The target is the alpha subunit of 3-oxoadipate CoA-transferase from Pseudomonadota: MKQRKANSVAEAVTGIKNGDVVLIGGFGRGGVPENLIEAVCERKLRDLTIVSNNAGTGHTGIARLLEEGCVRKMMCSFPLAAESIVFQELFARDAVELEVVPQGTLAERIRAGGAGLGGFLTPTGVGTDIAAGKQVLTVAGRDYLLETALRADAALIKAHRVDAVGNLTYRMAARNFNPIMAMAADHVVVEAHEEVPIGGLDPECIITPGIYVDRYCICPKP

The starting design is an 88-residue minibinder: SMAMELELDNNSVFYKFENEAYDVIDSFDSFSDDLFDELDELFEKKVDDYLDNIDEDILNEVDGAKEIAKEELNEFYKDFKGFLKFFR

Folding the sequences together gives this model.
Amino acid sequence: MKQRKANSVAEAVTGIKNGDVVLIGGFGRGGVPENLIEAVCERKLRDLTIVSNNAGTGHTGIARLLEEGCVRKMMCSFPLAAESIVFQELFARDAVELEVVPQGTLAERIRAGGAGLGGFLTPTGVGTDIAAGKQVLTVAGRDYLLETALRADAALIKAHRVDAVGNLTYRMAARNFNPIMAMAADHVVVEAHEEVPIGGLDPECIITPGIYVDRYCICPKP
Amino acid sequence: SMAMELELDNNSVFYKFENEAYDVIDSFDSFSDDLFDELDELFEKKVDDYLDNIDEDILNEVDGAKEIAKEELNEFYKDFKGFLKFFR
């Protein structure tokens, strides 16, 4: 029987390693696994590649990972917002590498990785700078870019409820990138607001089946 | 360059929209016409306010700066609405 529950946030993140590509859930400031990120900072890891919607704000979460020197590369959709002061300072002095991926493309690349696809064809970006270095294919008289699937070594996930076999539910807005990222990593670590008994989740409402979850911890923070 | 500054500003405006959109989505129990109407109104207001306040230096240096910004922000919003399927 697989033991998924960690008795502390620190225990939950012990599987993250130097050099990992790590998916981190969240959209805006919601659905972010803040406690897992904090615990990863305490690990003093290096050379992480972080995949997320944005590059963080203030001095917490992803911004703290950057500030602590843990991150070699960001892959994200909105890295250069004015509020991302830590990222901007590091980027200006070449202390971090950046790959910008449009938000819908990023989400679809992650979903494709979780589905076991090699990639997909999209008209998005044809004839623009986004197409640079990518293969263009003509299908039925229309041009498409070939986008490749994105998988990662690990994922840090924020969920609402979890049971002991790892099944997850999410709050509506906090769902965001979390379900697709949970399917696209080799090692999935979950921070859940509440634990329920096996059988306590409505099977029709389970968004992430427990087979995808490697570790989880309970963080009832509001 | 002023073109790069416009790109940074466009990204910043959309990031601010996403944070406010999160609060709007979180206040509803379901995806309804009312929710989408509210998101459309929020986006339109953020863009209108932004376009009215673009830095004069950018306006002087970048031909069609407002048109470029509006087109890019509309594409971001179209992409965002497609992304909302993951909230369902």

The site combines target loops, which carry Phe27, Arg29, Phe78 and Leu80, with helical stretches around Gln103 and from Met172 to Ile180. The binder meets it mainly through helices 1 and 4. Every structure and binding verdict here comes from prediction, not measurement. Each variant is built on and compared with the baseline, the best design so far.

Does F83Q reduce how well the binder holds the target?

Result: Yes, the predicted hold is reduced. In helix 4, binder Phe83 nestles among target Phe27, Gln103, Ala107, Asn176 and Phe177. The glutamine variant cannot be placed reliably, probably because a flexible, polar side chain replaces that ring poorly.

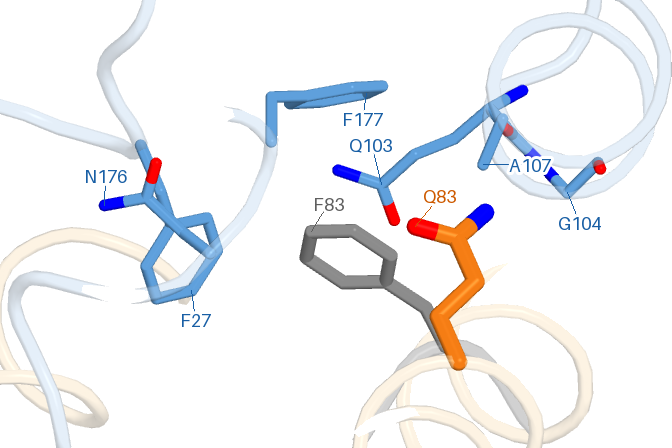
F83Q overlaid on the baseline pose, with the old side chain gray, the new one orange, and target residues including Phe27 and Phe177 blue. Only one of the repeated predictions is pictured each time, with dashes for its possible hydrogen bonds; only those that persist from model to model count as bonds in the text.

Would F14L and Y15T together be worth keeping?

Result: No, predicted binding declines. In helix 1, binder Phe14 rests against target Phe78, and binder Tyr15 against target Thr57, Ala81 and Glu83. Shrinking both rings plausibly removes packing, but the new arrangement is uncertain and neither mutation can be blamed alone.

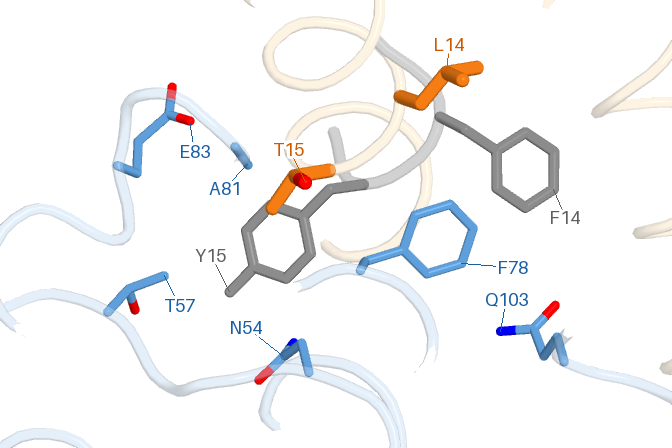
F14L and Y15T beside target Thr57, Phe78, Ala81 and Glu83.

Is the R88W variant a stronger binder than the baseline, or a weaker one?

Result: A weaker one, as modelled. The binder's terminal Arg88 only grazes target Arg175, and tryptophan finds no dependable position. So slight a contact does not explain the loss.

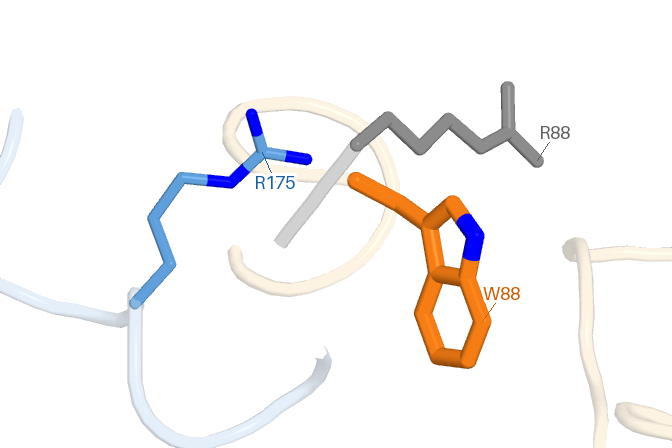
R88W near target Arg175.

With R88Q, would the binder hold on more firmly?

Result: No, it is predicted to hold less firmly. Glutamine removes a positive charge near target Arg175, which might seem helpful, yet no clear binding arrangement emerges. The cause remains open.

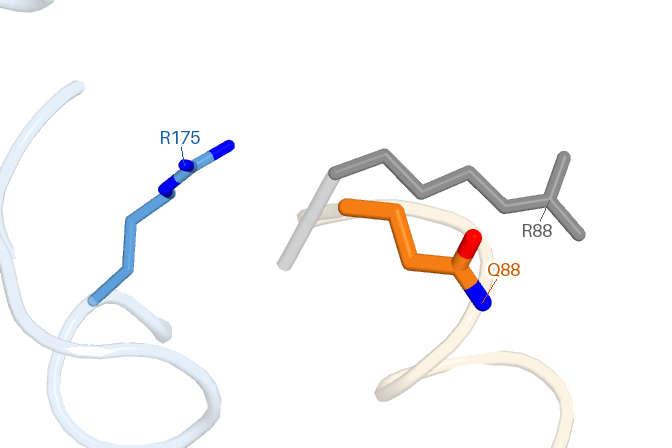
R88Q shown with target Arg175.

Does F83Y loosen the binder's grip?

Result: Yes, the modelled grip loosens. Tyrosine keeps the ring that meets target Phe27, Ala107 and Phe177, but adds a hydroxyl. That group may be crowded or lack a partner, though the model is too uncertain to show this.

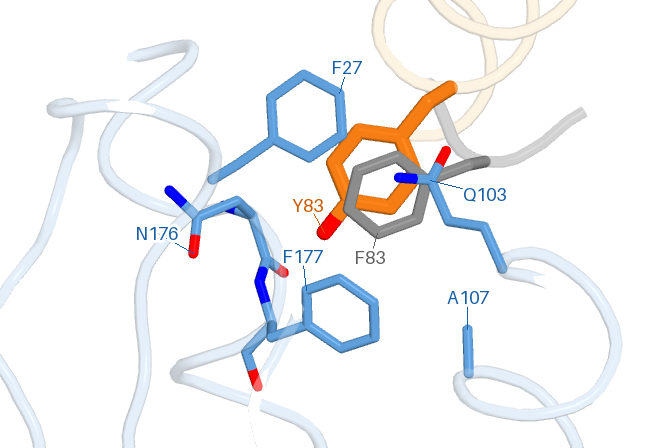
F83Y among target Phe27, Ala107, Asn176 and Phe177.

If E18L were adopted, would it be worth keeping?

Result: No, computed binding declines. In helix 1, binder Glu18 lies against target Phe27 and hydrogen-bonds to target Asn53 and Gln103. Leucine's position is unresolved, but its side chain cannot form those bonds, which likely accounts for the loss.

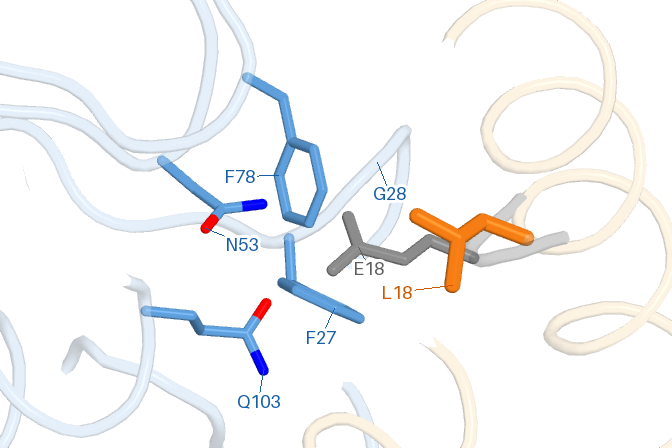
E18L with target Phe27, Asn53 and Gln103.

Which describes the S12R variant better, stronger or weaker?

Result: Weaker, by prediction. Binder Ser12 in helix 1 brushes target Ala81, Ala82 and Glu83. Arginine could in principle pair with that glutamate, but no trustworthy fit appears. Its length may be awkward beside this loop.

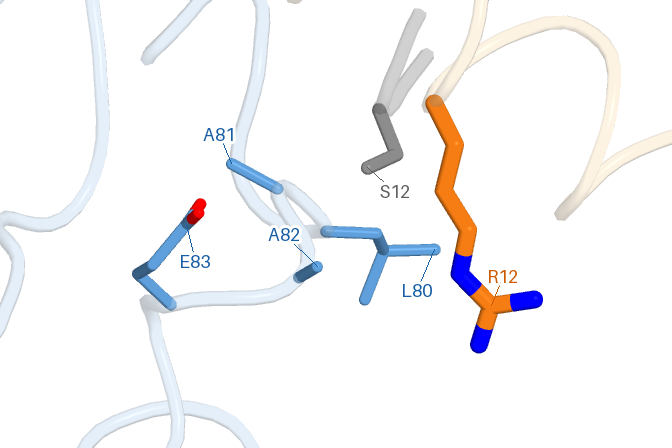
S12R beside the target loop from Leu80 to Glu83.

Would D29L give the binder a firmer hold?

Result: No, the expected hold is less firm. Asp29, in a binder loop, just reaches target Met172. Leucine seems a natural neighbour for methionine, yet the variant has no well-defined placement, and the contacts offer no explanation.

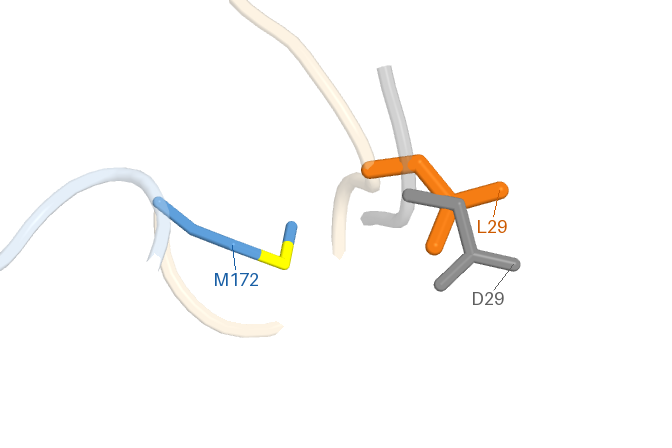
D29L near target Met172.

Does F83H weaken the hold on the target?

Result: Yes, the computed hold weakens. Histidine offers a smaller, more polar ring than phenylalanine, and its contacts cannot be assigned. Together with glutamine and tyrosine, it suggests that the patch around target Phe27 and Phe177 prefers a wholly nonpolar side chain.

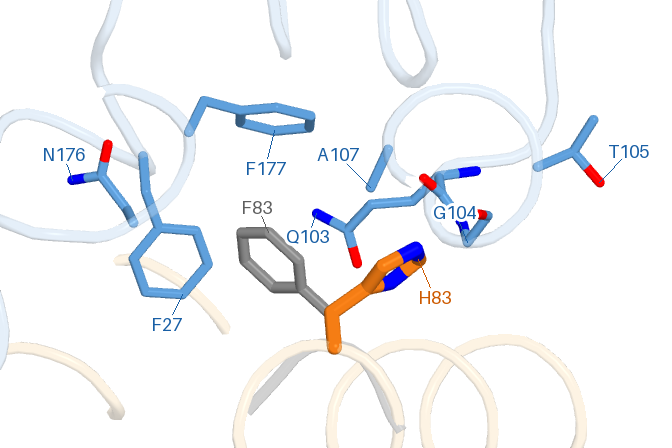
F83H overlaid on the baseline pose, among target Phe27, Gln103 and Phe177.

Is S12Q worth adopting for binding?

Result: No, modelled binding falls. Serine's light touch on target Ala81 through Glu83 gives way to an uncertain fit. Since neutral glutamine loses as arginine does, size is a likelier problem than charge.

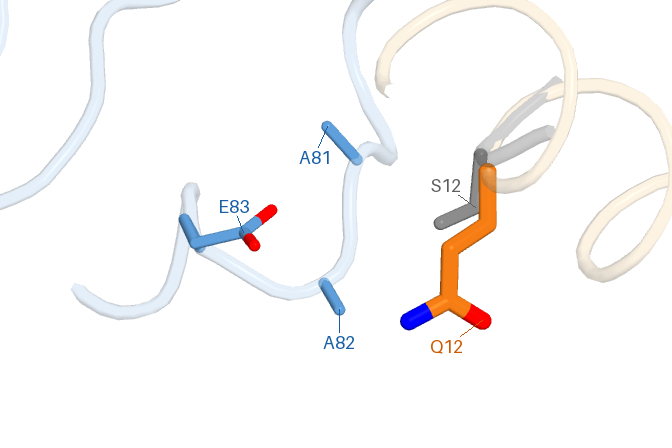
S12Q with target Ala81, Ala82 and Glu83.

Does D79N make a stronger binder or a weaker one?

Result: A weaker one is predicted. Binder Asp79 in helix 4 hydrogen-bonds to the backbone of target Gln103 and Gly104. Asparagine, whose placement is unclear, has a similar shape but no charge, and may attract backbone NH groups less strongly.

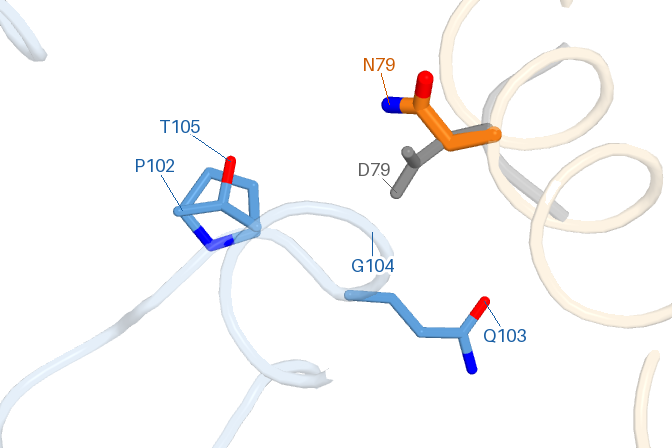
D79N overlaid on the baseline pose, beside target Gln103 and Gly104.

Would the binder hold more firmly with D79Q?

Result: No, less firmly in the prediction. Glutamine is neutral and longer, and no reliable contacts replace the bonds to target Gln103 and Gly104. Both amides lose, suggesting that aspartate's charge matters. The starting design remains the baseline.

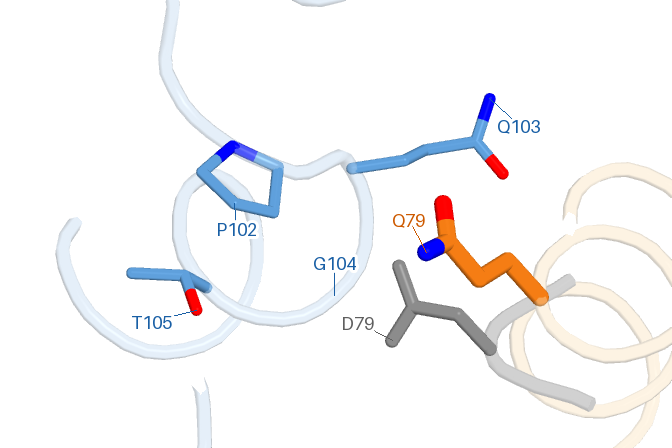
D79Q next to target Pro102 through Thr105.

Does F87Y reduce the binder's hold?

Result: No, the predicted hold becomes far firmer. In helix 4, binder Phe87 lies against target Phe27, Ala173 and Asn176, with a backbone hydrogen bond to Arg175. Tyrosine instead packs against target Arg175, Asn176 and Pro179 and hydrogen-bonds to the backbone of the first two. Its hydroxyl plausibly anchors the ring there.

Elsewhere, binder Glu18 gains a bond to the backbone of target Gly28, while binder Asp26 and Phe31 settle against target Ala173 and Arg175, respectively. F87Y joins the baseline.

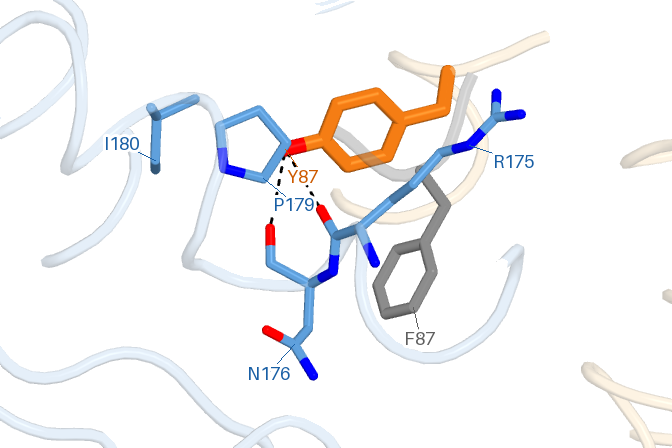
F87Y with the old binder overlaid on the new pose, beside target Arg175, Asn176 and Pro179.

If L8K were adopted, would it be worth keeping?

Result: Yes, predicted binding improves. Binder Leu8 in helix 1 leans on target Leu80, whereas lysine only skims target Leu80, Ala81 and Gln88. Binder Tyr15 also picks up packing against target Glu83. Lysine may suit this partly polar edge, though such light contacts do not fully explain the gain. L8K is carried forward.

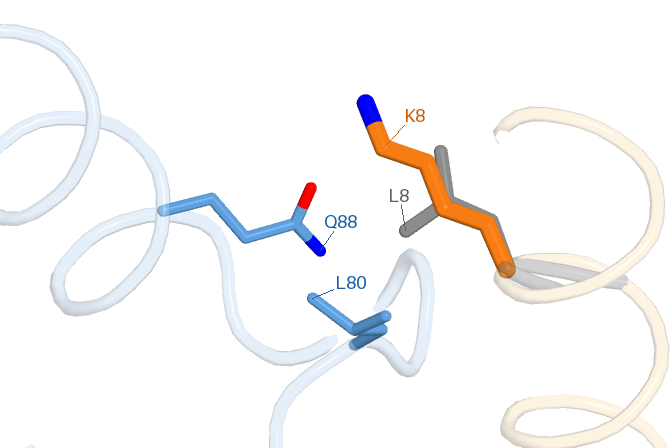
L8K near target Leu80 and Gln88.

Is the Y15M variant stronger or weaker than the baseline?

Result: Neither; its computed binding is about equivalent. Binder Tyr15 now touches target Gly28, Arg29, Asn54, Thr57, Ala81 and Glu83, hydrogen-bonding to Thr57. Methionine lies against target Asn54, Phe78 and Ala81, and binder Glu18 loses its bond to target Gly28.

Other gains may compensate: binder Ser12 meets target Ala81 and hydrogen-bonds to Glu83, while binder Tyr22 reaches target Arg29. The baseline keeps Tyr15.

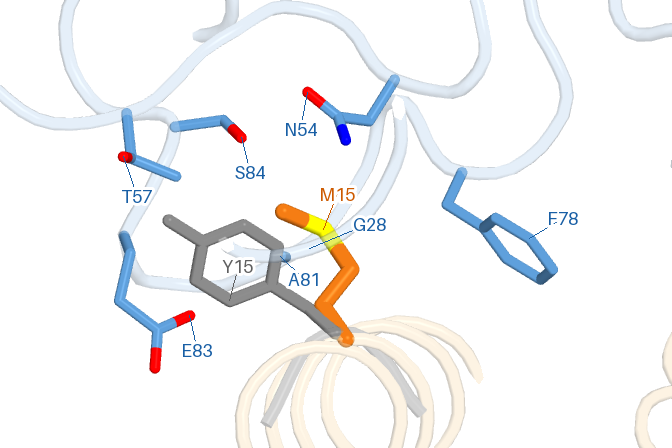
Y15M among target Asn54, Thr57, Phe78 and Ala81.

With Y22V, would the binder hold on more firmly?

Result: No, the modelled hold is about as firm as before. In helix 1, valine keeps tyrosine's contacts with target Gly30 and Ala173 and adds Phe27, so the ring appears dispensable. Binder Asp26 trades packing on target Ala173 for a bond to its backbone, and binder Leu84 reaches target Phe27, but binder Tyr15 loses target Arg29 and Asn54. The baseline is unchanged.

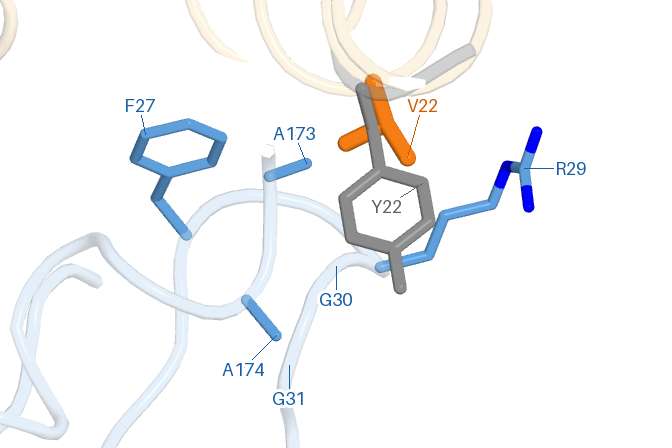
Y22V beside target Phe27, Gly30 and Ala173.

Do Y22V and F86S together reduce the hold on the target?

Result: No, the predicted hold becomes firmer. In helix 4, binder Phe86 rests against target Arg111, whereas serine hydrogen-bonds to it. Binder Val22 retains the contacts with target Gly30 and Ala173. Binder Ile25 gains target Phe27, and binder Asp26 bonds to the backbone of target Met172 and Ala173, while binder Tyr15 again loses target Arg29 and Asn54.

Because Y22V alone changes little, F86S probably supplies the gain by giving arginine a polar partner, although it may need Val22 alongside it. Both mutations are kept.

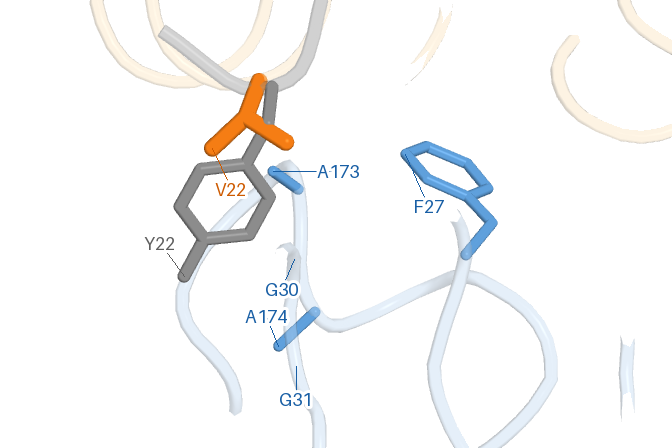
Y22V in the double variant, with target Phe27, Gly30 and Ala173.

The best design overall carries L8K, Y22V, F86S and F87Y, and is predicted to bind far better than the start, with a confidently modelled interface: SMAMELEKDNNSVFYKFENEAVDVIDSFDSFSDDLFDELDELFEKKVDDYLDNIDEDILNEVDGAKEIAKEELNEFYKDFKGFLKSYR

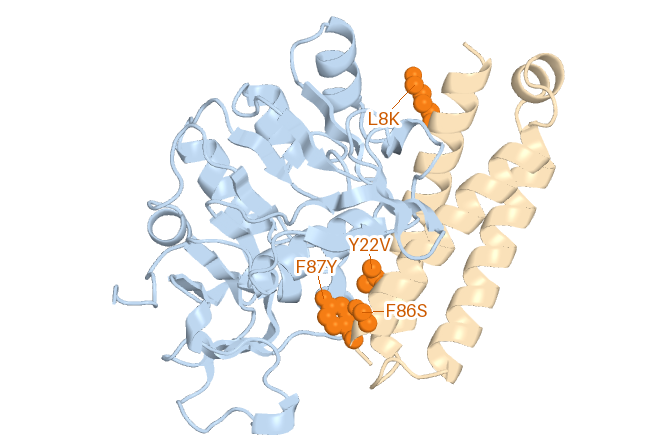
The final complex, with the target pale blue, the binder pale orange and the mutated side chains as orange spheres.

What does this target want from a binder?

The predictions favor nonpolar packing surrounded by hydrogen bonds, many to the target's backbone. On binder helix 4, that means phenylalanine at 83 against target Ala107 and Phe177, aspartate at 79 by target Gly104, and tyrosine at 87, the largest gain, by target Arg175 and Asn176. Serine at 86 suits target Arg111, at least alongside binder Val22.

On binder helix 1, they favor glutamate at 18 for target Asn53 and Gln103, a small serine at 12, and lysine at 8, which hydrogen-bonds to target Gln88 in the final model. Binder position 15 accepts tyrosine or methionine, and 22 accepts tyrosine or valine.

The predictions discourage added polarity at binder position 83, neutral amides at 79, leucine at 18, long side chains at 12, and shrinking 14 and 15 together. The mutations tried at binder Asp29 and Arg88 also lower predicted binding, so a light contact does not make a position safe to change.